# Side-chain swaps in a minibinder against a spider Pol protein

The target is the retrovirus-related Pol polyprotein from transposon TNT 1-94 of Araneoidea spiders, or possibly one domain of it. The site is a mostly helical surface with an adjoining loop, and the binder is a 64-residue miniprotein.

Target sequence: MEFRAHVDKLVGASNWSKWKRQAELLLCHHDVHELISGDRVCPVLAEDATPEVTVLYEKSRKSFMKDDSLAQLVLVGSMDDANVELTATCDSAKSIWEKLLSVYEQSSGQWLDRLMEQFFRSEKDGDDDVVTHIAKLQKNFSELNDELKRVAKITLPELLLMSRIMSTLPSEFFEFKSVWDQSLLRSGQSIS

Starting binder: MSEFEKLVPKEDAIALRELRAQLGKNIDDPEKAEKIILRIIAYYIKYGGFADLPEGKELIKQAQ

Predicted complex (target, then binder):
Amino acid sequence: MEFRAHVDKLVGASNWSKWKRQAELLLCHHDVHELISGDRVCPVLAEDATPEVTVLYEKSRKSFMKDDSLAQLVLVGSMDDANVELTATCDSAKSIWEKLLSVYEQSSGQWLDRLMEQFFRSEKDGDDDVVTHIAKLQKNFSELNDELKRVAKITLPELLLMSRIMSTLPSEFFEFKSVWDQSLLRSGQSIS
Amino acid sequence: MSEFEKLVPKEDAIALRELRAQLGKNIDDPEKAEKIILRIIAYYIKYGGFADLPEGKELIKQAQ
């Protein structure tokens, strides 16, 4: 009976951790995990090898190439088209794995970086009403602060959230923006 | 490609990319991660329109 695990295709950072665990288990099931870990490398023939050593080398290399092809099929067969394209220039299971690690394995740093960019740079979605937009910014700010506290004991002041909200409101809210700007001028100092 | 890197001068975009890479390498070291994160935030404040806010000026100062 073939052991079959349901492996959803890798789509990106959102499912990297789950996909990685499942992909490693499947590679282990096929006895090819050592090709991505580096414990097993492509054989190299010594320049002064005897005929006996050459025969052993050829057998070892053929076995390696067969197993590397299987590992590549497992990895590539469990990716969406974007990730297949991302890894298209890779010529071994190990190089595919290292490429995916370089893009996704730093997901805590990448997640934090995306939260920062989203908070500091996002614009209001044209389809959202203002209440929905503000709620999204508040949620983004809360998630960003949770990660900043966890990683580095940093907390961003609430006035940055208010400033971000005001800077993203549509032009028909000029009066609110003017009151906000005047409040900042009067204070001269941030309030934490 | 970060959209923000396209909005900053080339030299700062290179520095920001290096900081983002260093963040990933140091994400488990709170003291190093703090310094790296503050420097990244300083770029967002400087080029994101927050540089005139007292809170923005304080964060840029902390990043030094």

Every structure and binding effect here is a computed prediction, not a measurement. Each mutant is made from, and compared with, the best design so far, called the parent.

## Arg20Phe and Glu34Phe

What happens when binder Arg20, in helix 2, and Glu34, in helix 3, both become phenylalanine?

The mutant ranks far worse. In the parent, Arg20 forms salt bridges with target Asp113 and Glu117, while Glu34 lies against target Ala152 and Ile154. The mutant cannot be placed reliably. Losing a positive charge beside acidic residues is a plausible cause, but neither swap is tested alone.

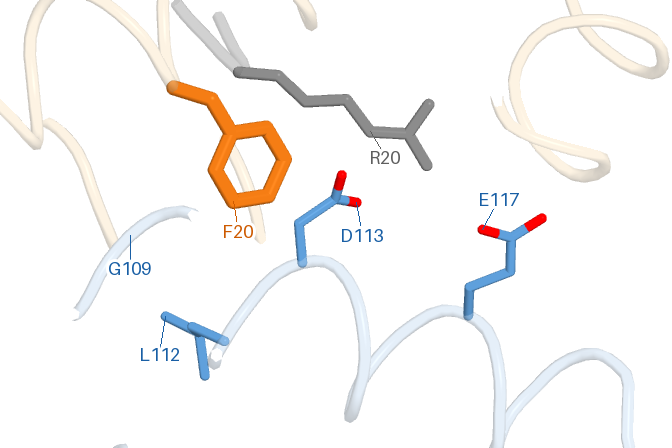
Arg20Phe with target Gly109, Leu112, Asp113 and Glu117; close-ups show the old side chain gray, the new one orange and target residues blue. Throughout, dashed lines are the polar contacts of just the one model drawn; the text follows the consensus of the predictions, so the two can differ.

## Pro30Ala and Ala33Val

How does the binder respond to Pro30Ala and Ala33Val, early in helix 3?

The modelled interface deteriorates sharply. Both original residues only graze target Val151 and Ala152, and the mutant has no dependable binding pose. Such light contacts do not explain the loss. Proline may help start the helix, and branched valine suits helices less than alanine does.

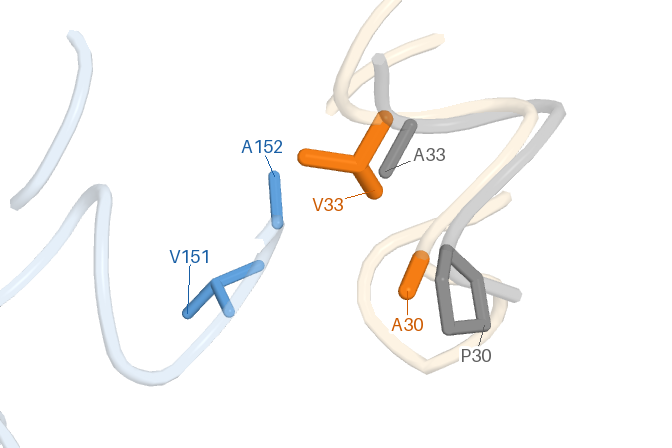
Pro30Ala and Ala33Val with target Val151 and Ala152.

## Glu3Leu

What does Glu3Leu do in the binder's first helix?

The swap is predicted to be deleterious. Glu3 makes a backbone hydrogen bond to target Glu117, whereas the mutant's placement is uncertain. Leucine has the same backbone groups, so that bond does not explain the result. Perhaps this position prefers a polar side chain.

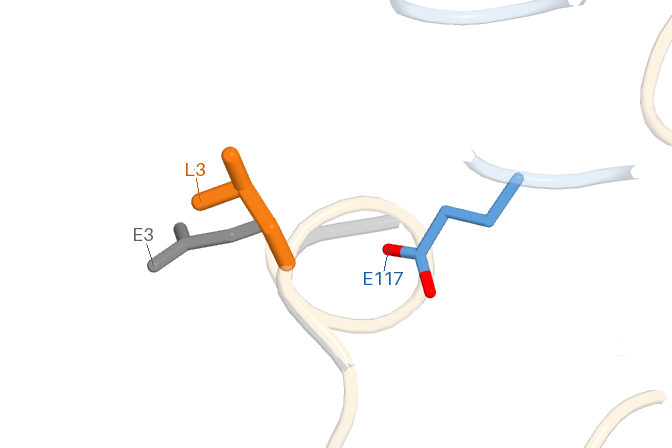
Glu3Leu with target Glu117.

## Gly24Asp and Ile37Phe

How does a mutant with Gly24Asp in helix 2 and Ile37Phe in helix 3 fare?

It ranks much worse. Gly24 only brushes target Gln106, but Ile37 nestles against target Leu112, Leu148 and Ile154. No trustworthy pose emerges for the mutant. An aromatic ring may crowd that hydrophobic patch, though replacing glycine with a charged residue could also be responsible.

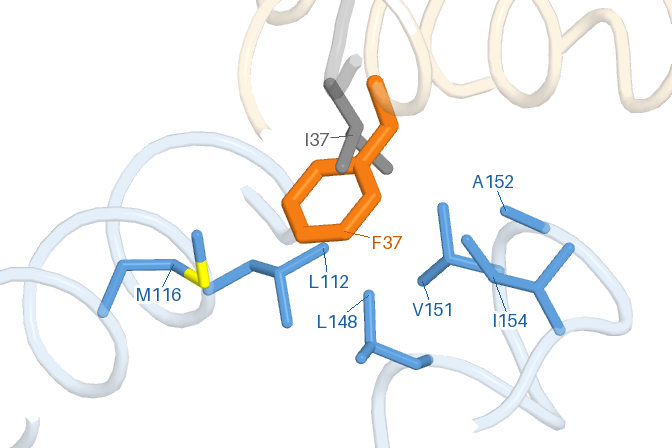
Ile37Phe with target Leu112, Met116, Leu148, Val151, Ala152 and Ile154.

## Ile27Val

What follows from Ile27Val, in the binder loop between helices 2 and 3?

The modelled interface deteriorates. Ile27 rests on target Ser108, Gly109 and Val151, while valine meets Glu105 instead. Binder Tyr44 also loses its packing against target Arg121. Isoleucine's extra carbon probably helps seat the loop on a less polar surface.

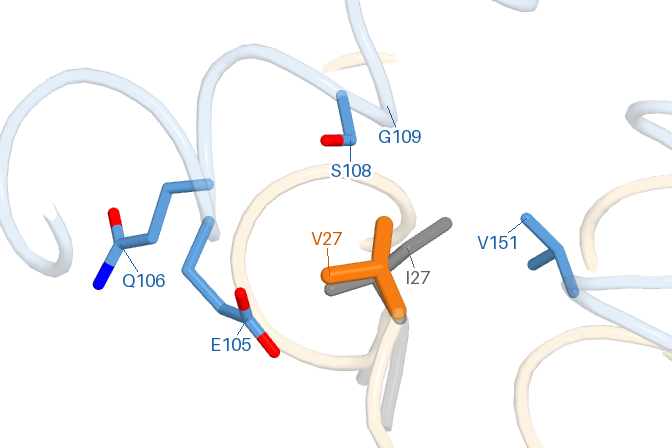
Ile27Val with target Glu105, Gln106, Ser108, Gly109 and Val151.

## Ser2Thr and Ile37Thr

What if binder Ser2, near the amino terminus, and Ile37 both become threonine?

The pair is predicted to be neutral, and the parent stays. Thr2 retains serine's hydrogen bond to target Glu117 and adds packing there. Thr37 keeps target Ile154 but trades Leu112 and Leu148 for Ala152. Binder Ile41 picks up target Leu148 and Ile154, perhaps compensating, while binder Ile40 loses target Met116.

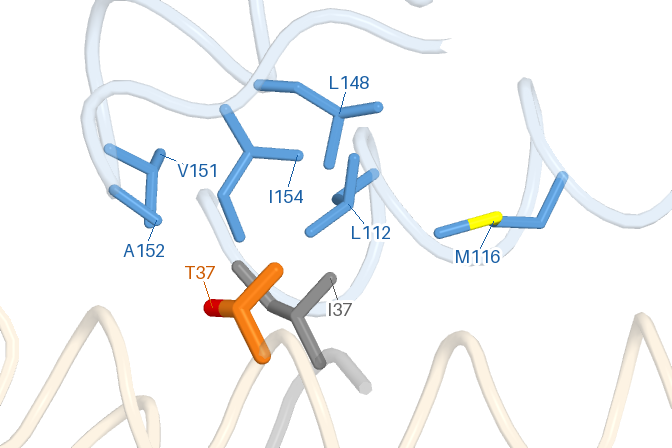
Ile37Thr with target Leu112, Met116, Leu148, Val151, Ala152 and Ile154.

## Phe50Leu

What is the effect of Phe50Leu, in the binder loop after helix 3?

The modelled interface improves, and this mutant becomes the parent. Leucine packs against target Phe120 just as phenylalanine does, and binder Leu59 now reaches target Leu156. The smaller, still hydrophobic side chain may let helix 4 settle closer.

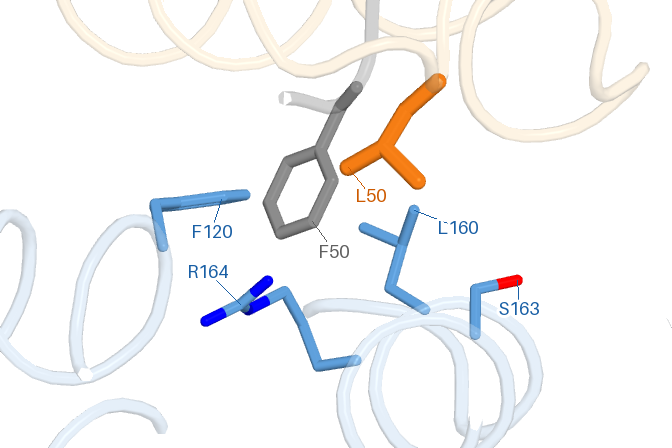
Phe50Leu with target Phe120, Leu160, Ser163 and Arg164.

## Phe4Ser and Ala33Phe

How do Phe4Ser in helix 1 and Ala33Phe in helix 3 act together?

The mutant ranks worse. Phe4 leans on target Arg121 and bonds through its backbone to Glu117, but serine holds no lasting contact. Binder Ser2 also loses its bond to Glu117. Phe33 packs on target Val151, which alanine only grazes, while binder Ile27 loses that residue. A loosened amino terminus may be the cost, although the swaps cannot be separated.

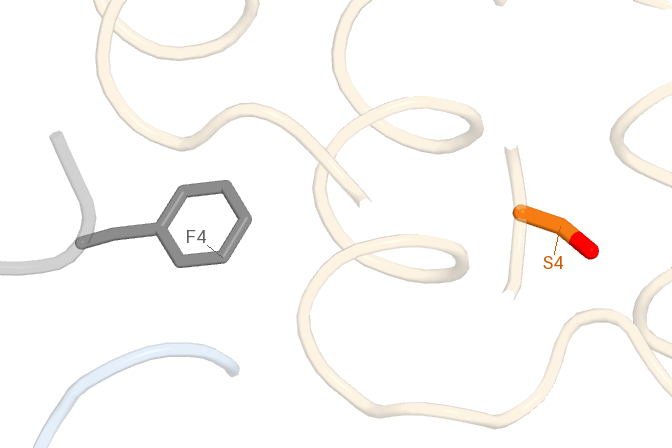
Phe4Ser, with the old binder laid onto the new pose and no target residue near enough to draw.

## Gly48Asn and Leu53Ile

What comes of Gly48Asn and Leu53Ile, both in the loop leading to helix 4?

Together they are predicted to be beneficial, and both are carried forward. Gly48 hardly reaches target Arg121, whereas asparagine hydrogen-bonds to it. Ile53 keeps leucine's contact with target Leu184 and adds Leu159, and binder Leu50 gains target Leu160. The polar bond, the added hydrophobic packing or both could account for the gain.

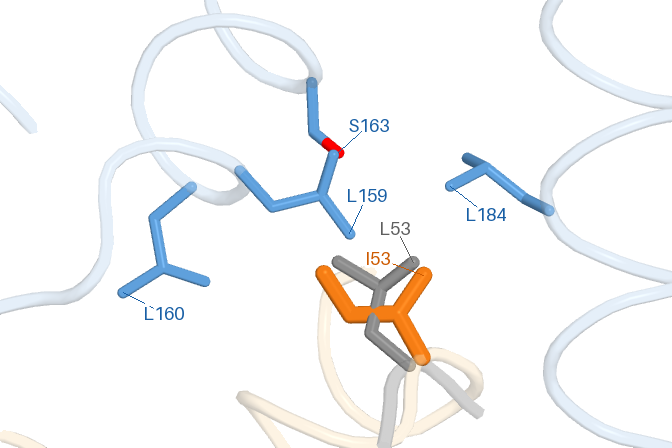
Leu53Ile with target Leu159, Leu160, Ser163 and Leu184.

## Leu7Val and Glu34Arg

How does the binder take Leu7Val in helix 1 with the charge reversal Glu34Arg?

This mutant ranks better and becomes the parent. Position 7 only skims target Arg121 with either residue. Arg34 preserves the packing on target Ala152 and Ile154 and adds hydrogen bonds to the backbone of Ala152 and Lys153. Arginine can donate to backbone carbonyls as glutamate cannot, making it the likelier contributor, though it is not tested alone.

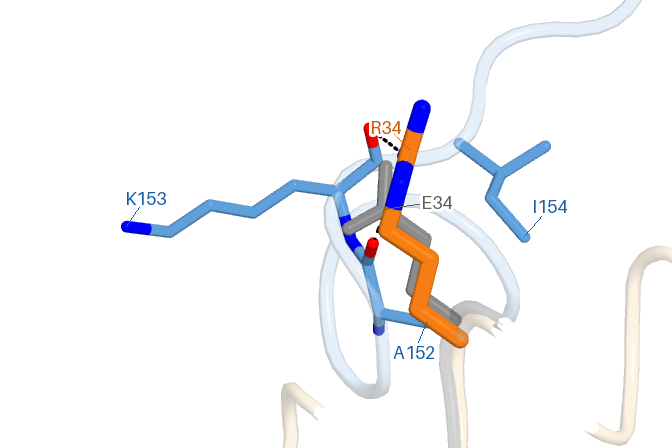
Glu34Arg with target Ala152, Lys153 and Ile154.

## Ile41Ala and Asn48Asp

What results from Ile41Ala, in mid-helix 3, combined with Asn48Asp in the following loop?

The pair is predicted to be strongly deleterious. Ile41 packs against target Met116, Leu148 and Leu156, while alanine scarcely reaches Met116. Asp48 turns the hydrogen bond with target Arg121 into a salt bridge, but binder Arg34 and Ile37 lose contacts with the target loop. A hydrophobic gap at position 41 probably outweighs any benefit of the charge pair.

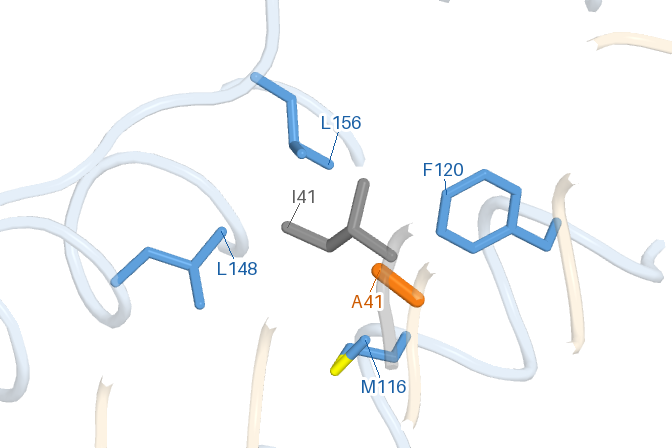
Ile41Ala with target Met116, Phe120, Leu148 and Leu156.

## Glu55Tyr

What does Glu55Tyr change in the binder's helix 4?

The ranking is about level, so the parent stands. Glutamate lies against target Pro157 and Leu159, and tyrosine against Leu156, Pro157 and Leu160. Binder Tyr44 gains hydrogen bonds to target Asp113 and Glu117, while binder Glu3 loses its bond to Glu117. The ring suits the hydrophobic surface, but gains and losses seem to cancel.

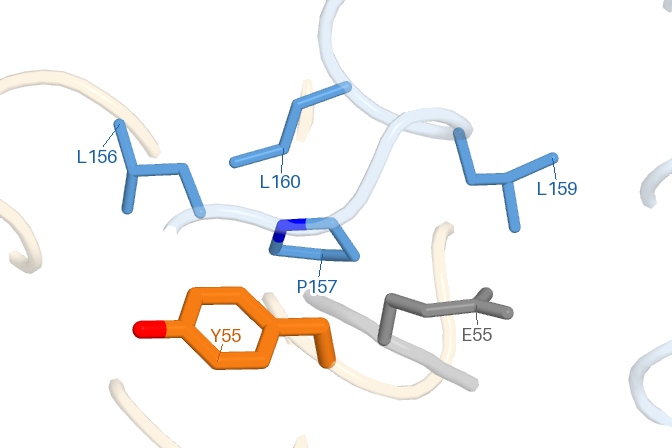
Glu55Tyr with target Leu156, Pro157, Leu159 and Leu160.

## Ile53Ser

How does a small polar residue fare in the binder loop, as Ile53Ser?

The swap is predicted to be neutral and is not kept. Isoleucine's packing on target Leu184 disappears, and serine merely brushes Arg186. Binder Leu50 gains target Ser163, and binder Glu55 gains target Leu160. Position 53 thus appears not to need a hydrophobic side chain, which hints that Asn48 matters more in the earlier paired gain.

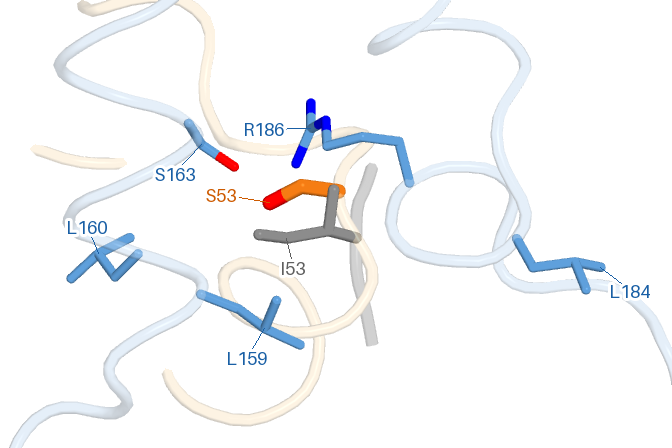
Ile53Ser with target Leu159, Leu160, Ser163, Leu184 and Arg186.

## Glu3Asn

What happens when binder Glu3 becomes asparagine?

The modelled interface holds steady, and Glu3 stays. The backbone bond to target Glu117 fades to a faint contact, while binder Tyr44 gains a hydrogen bond to that residue. Set beside Glu3Leu, made in an earlier parent, this suggests that polarity matters here more than charge.

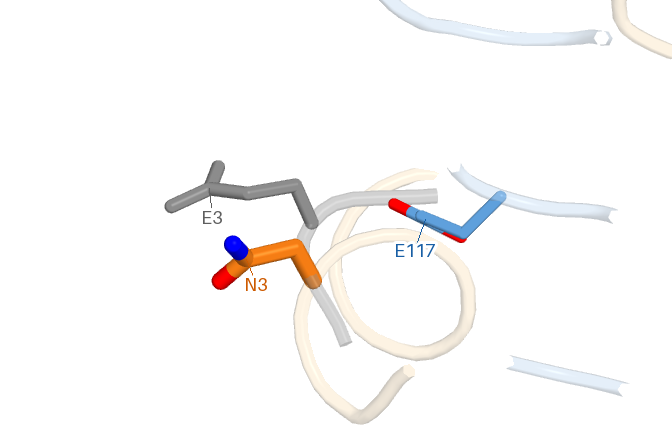
Glu3Asn with target Glu117.

## Ile37Val

What is the consequence of shortening binder Ile37 to valine?

The mutant ranks about the same and is set aside. Valine keeps target Ile154 and exchanges Leu112 for Ala152, while binder Arg34 loses its bond to the Ala152 backbone. With the threonine mutant, this suggests that smaller branched side chains fit here.

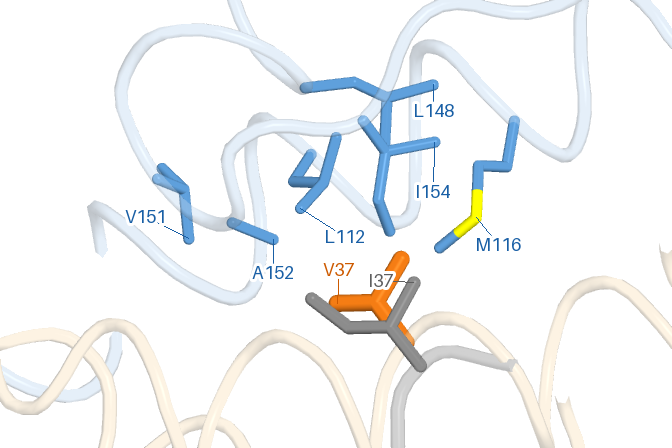
Ile37Val with target Leu112, Met116, Leu148, Val151, Ala152 and Ile154.

## Tyr44Gln and Tyr47Ala

What do Tyr44Gln and Tyr47Ala do, late in the binder's helix 3?

The modelled interface deteriorates greatly. Tyr44 spreads across target Met116, Glu117, Phe120 and Arg121, but glutamine keeps only Phe120. Tyr47 just grazes Arg121, and alanine makes no stable contact. Binder Glu3 and Phe4 lose their bonds to target Glu117, as does Asn48 to Arg121. Losing the broad Tyr44 ring is the likelier cause, though Tyr47 may also support this region.

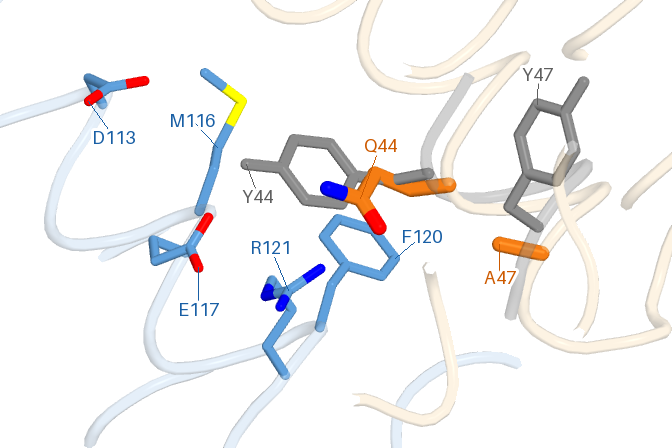
Tyr44Gln and Tyr47Ala with target Asp113, Met116, Glu117, Phe120 and Arg121.

## The resulting design

The best design carries Leu7Val, Glu34Arg, Gly48Asn, Phe50Leu and Leu53Ile. It ranks far better than the start, and its interface is predicted with confidence.

Its sequence is: MSEFEKVVPKEDAIALRELRAQLGKNIDDPEKARKIILRIIAYYIKYNGLADIPEGKELIKQAQ

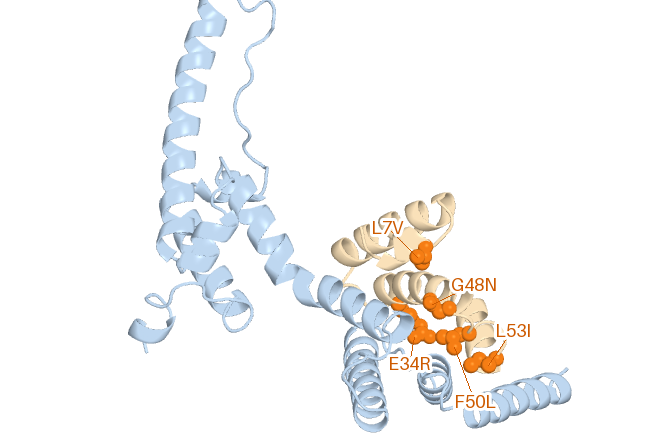
The final complex, with the target pale blue, the binder pale orange and side chains that differ from the start as orange spheres.

## What this target wants from a binder

The predictions favor a hydrophobic face on binder helix 3. Ile41 covers target Met116, Leu148 and Leu156, Tyr44 lays a ring across Met116, Glu117, Phe120 and Arg121, and a modest branched residue at 37 meets Ile154. In the loops, single swaps favor isoleucine over valine at 27 and leucine over phenylalanine at 50.

Around that face, the favored design has Arg20 opposite target Asp113, Arg34 bonding to the target loop's backbone, and Asn48 and Phe4 meeting target Arg121. These assignments rest on paired swaps and are less certain. Binder positions 53 and 55 appear tolerant, and position 3 seems to prefer a polar residue.

The predictions argue against leucine at 3 and, more tentatively, against shrinking Phe4, Ile41 or Tyr44, removing the charge at 20, putting a ring at 37, or altering Pro30 and Ala33 together.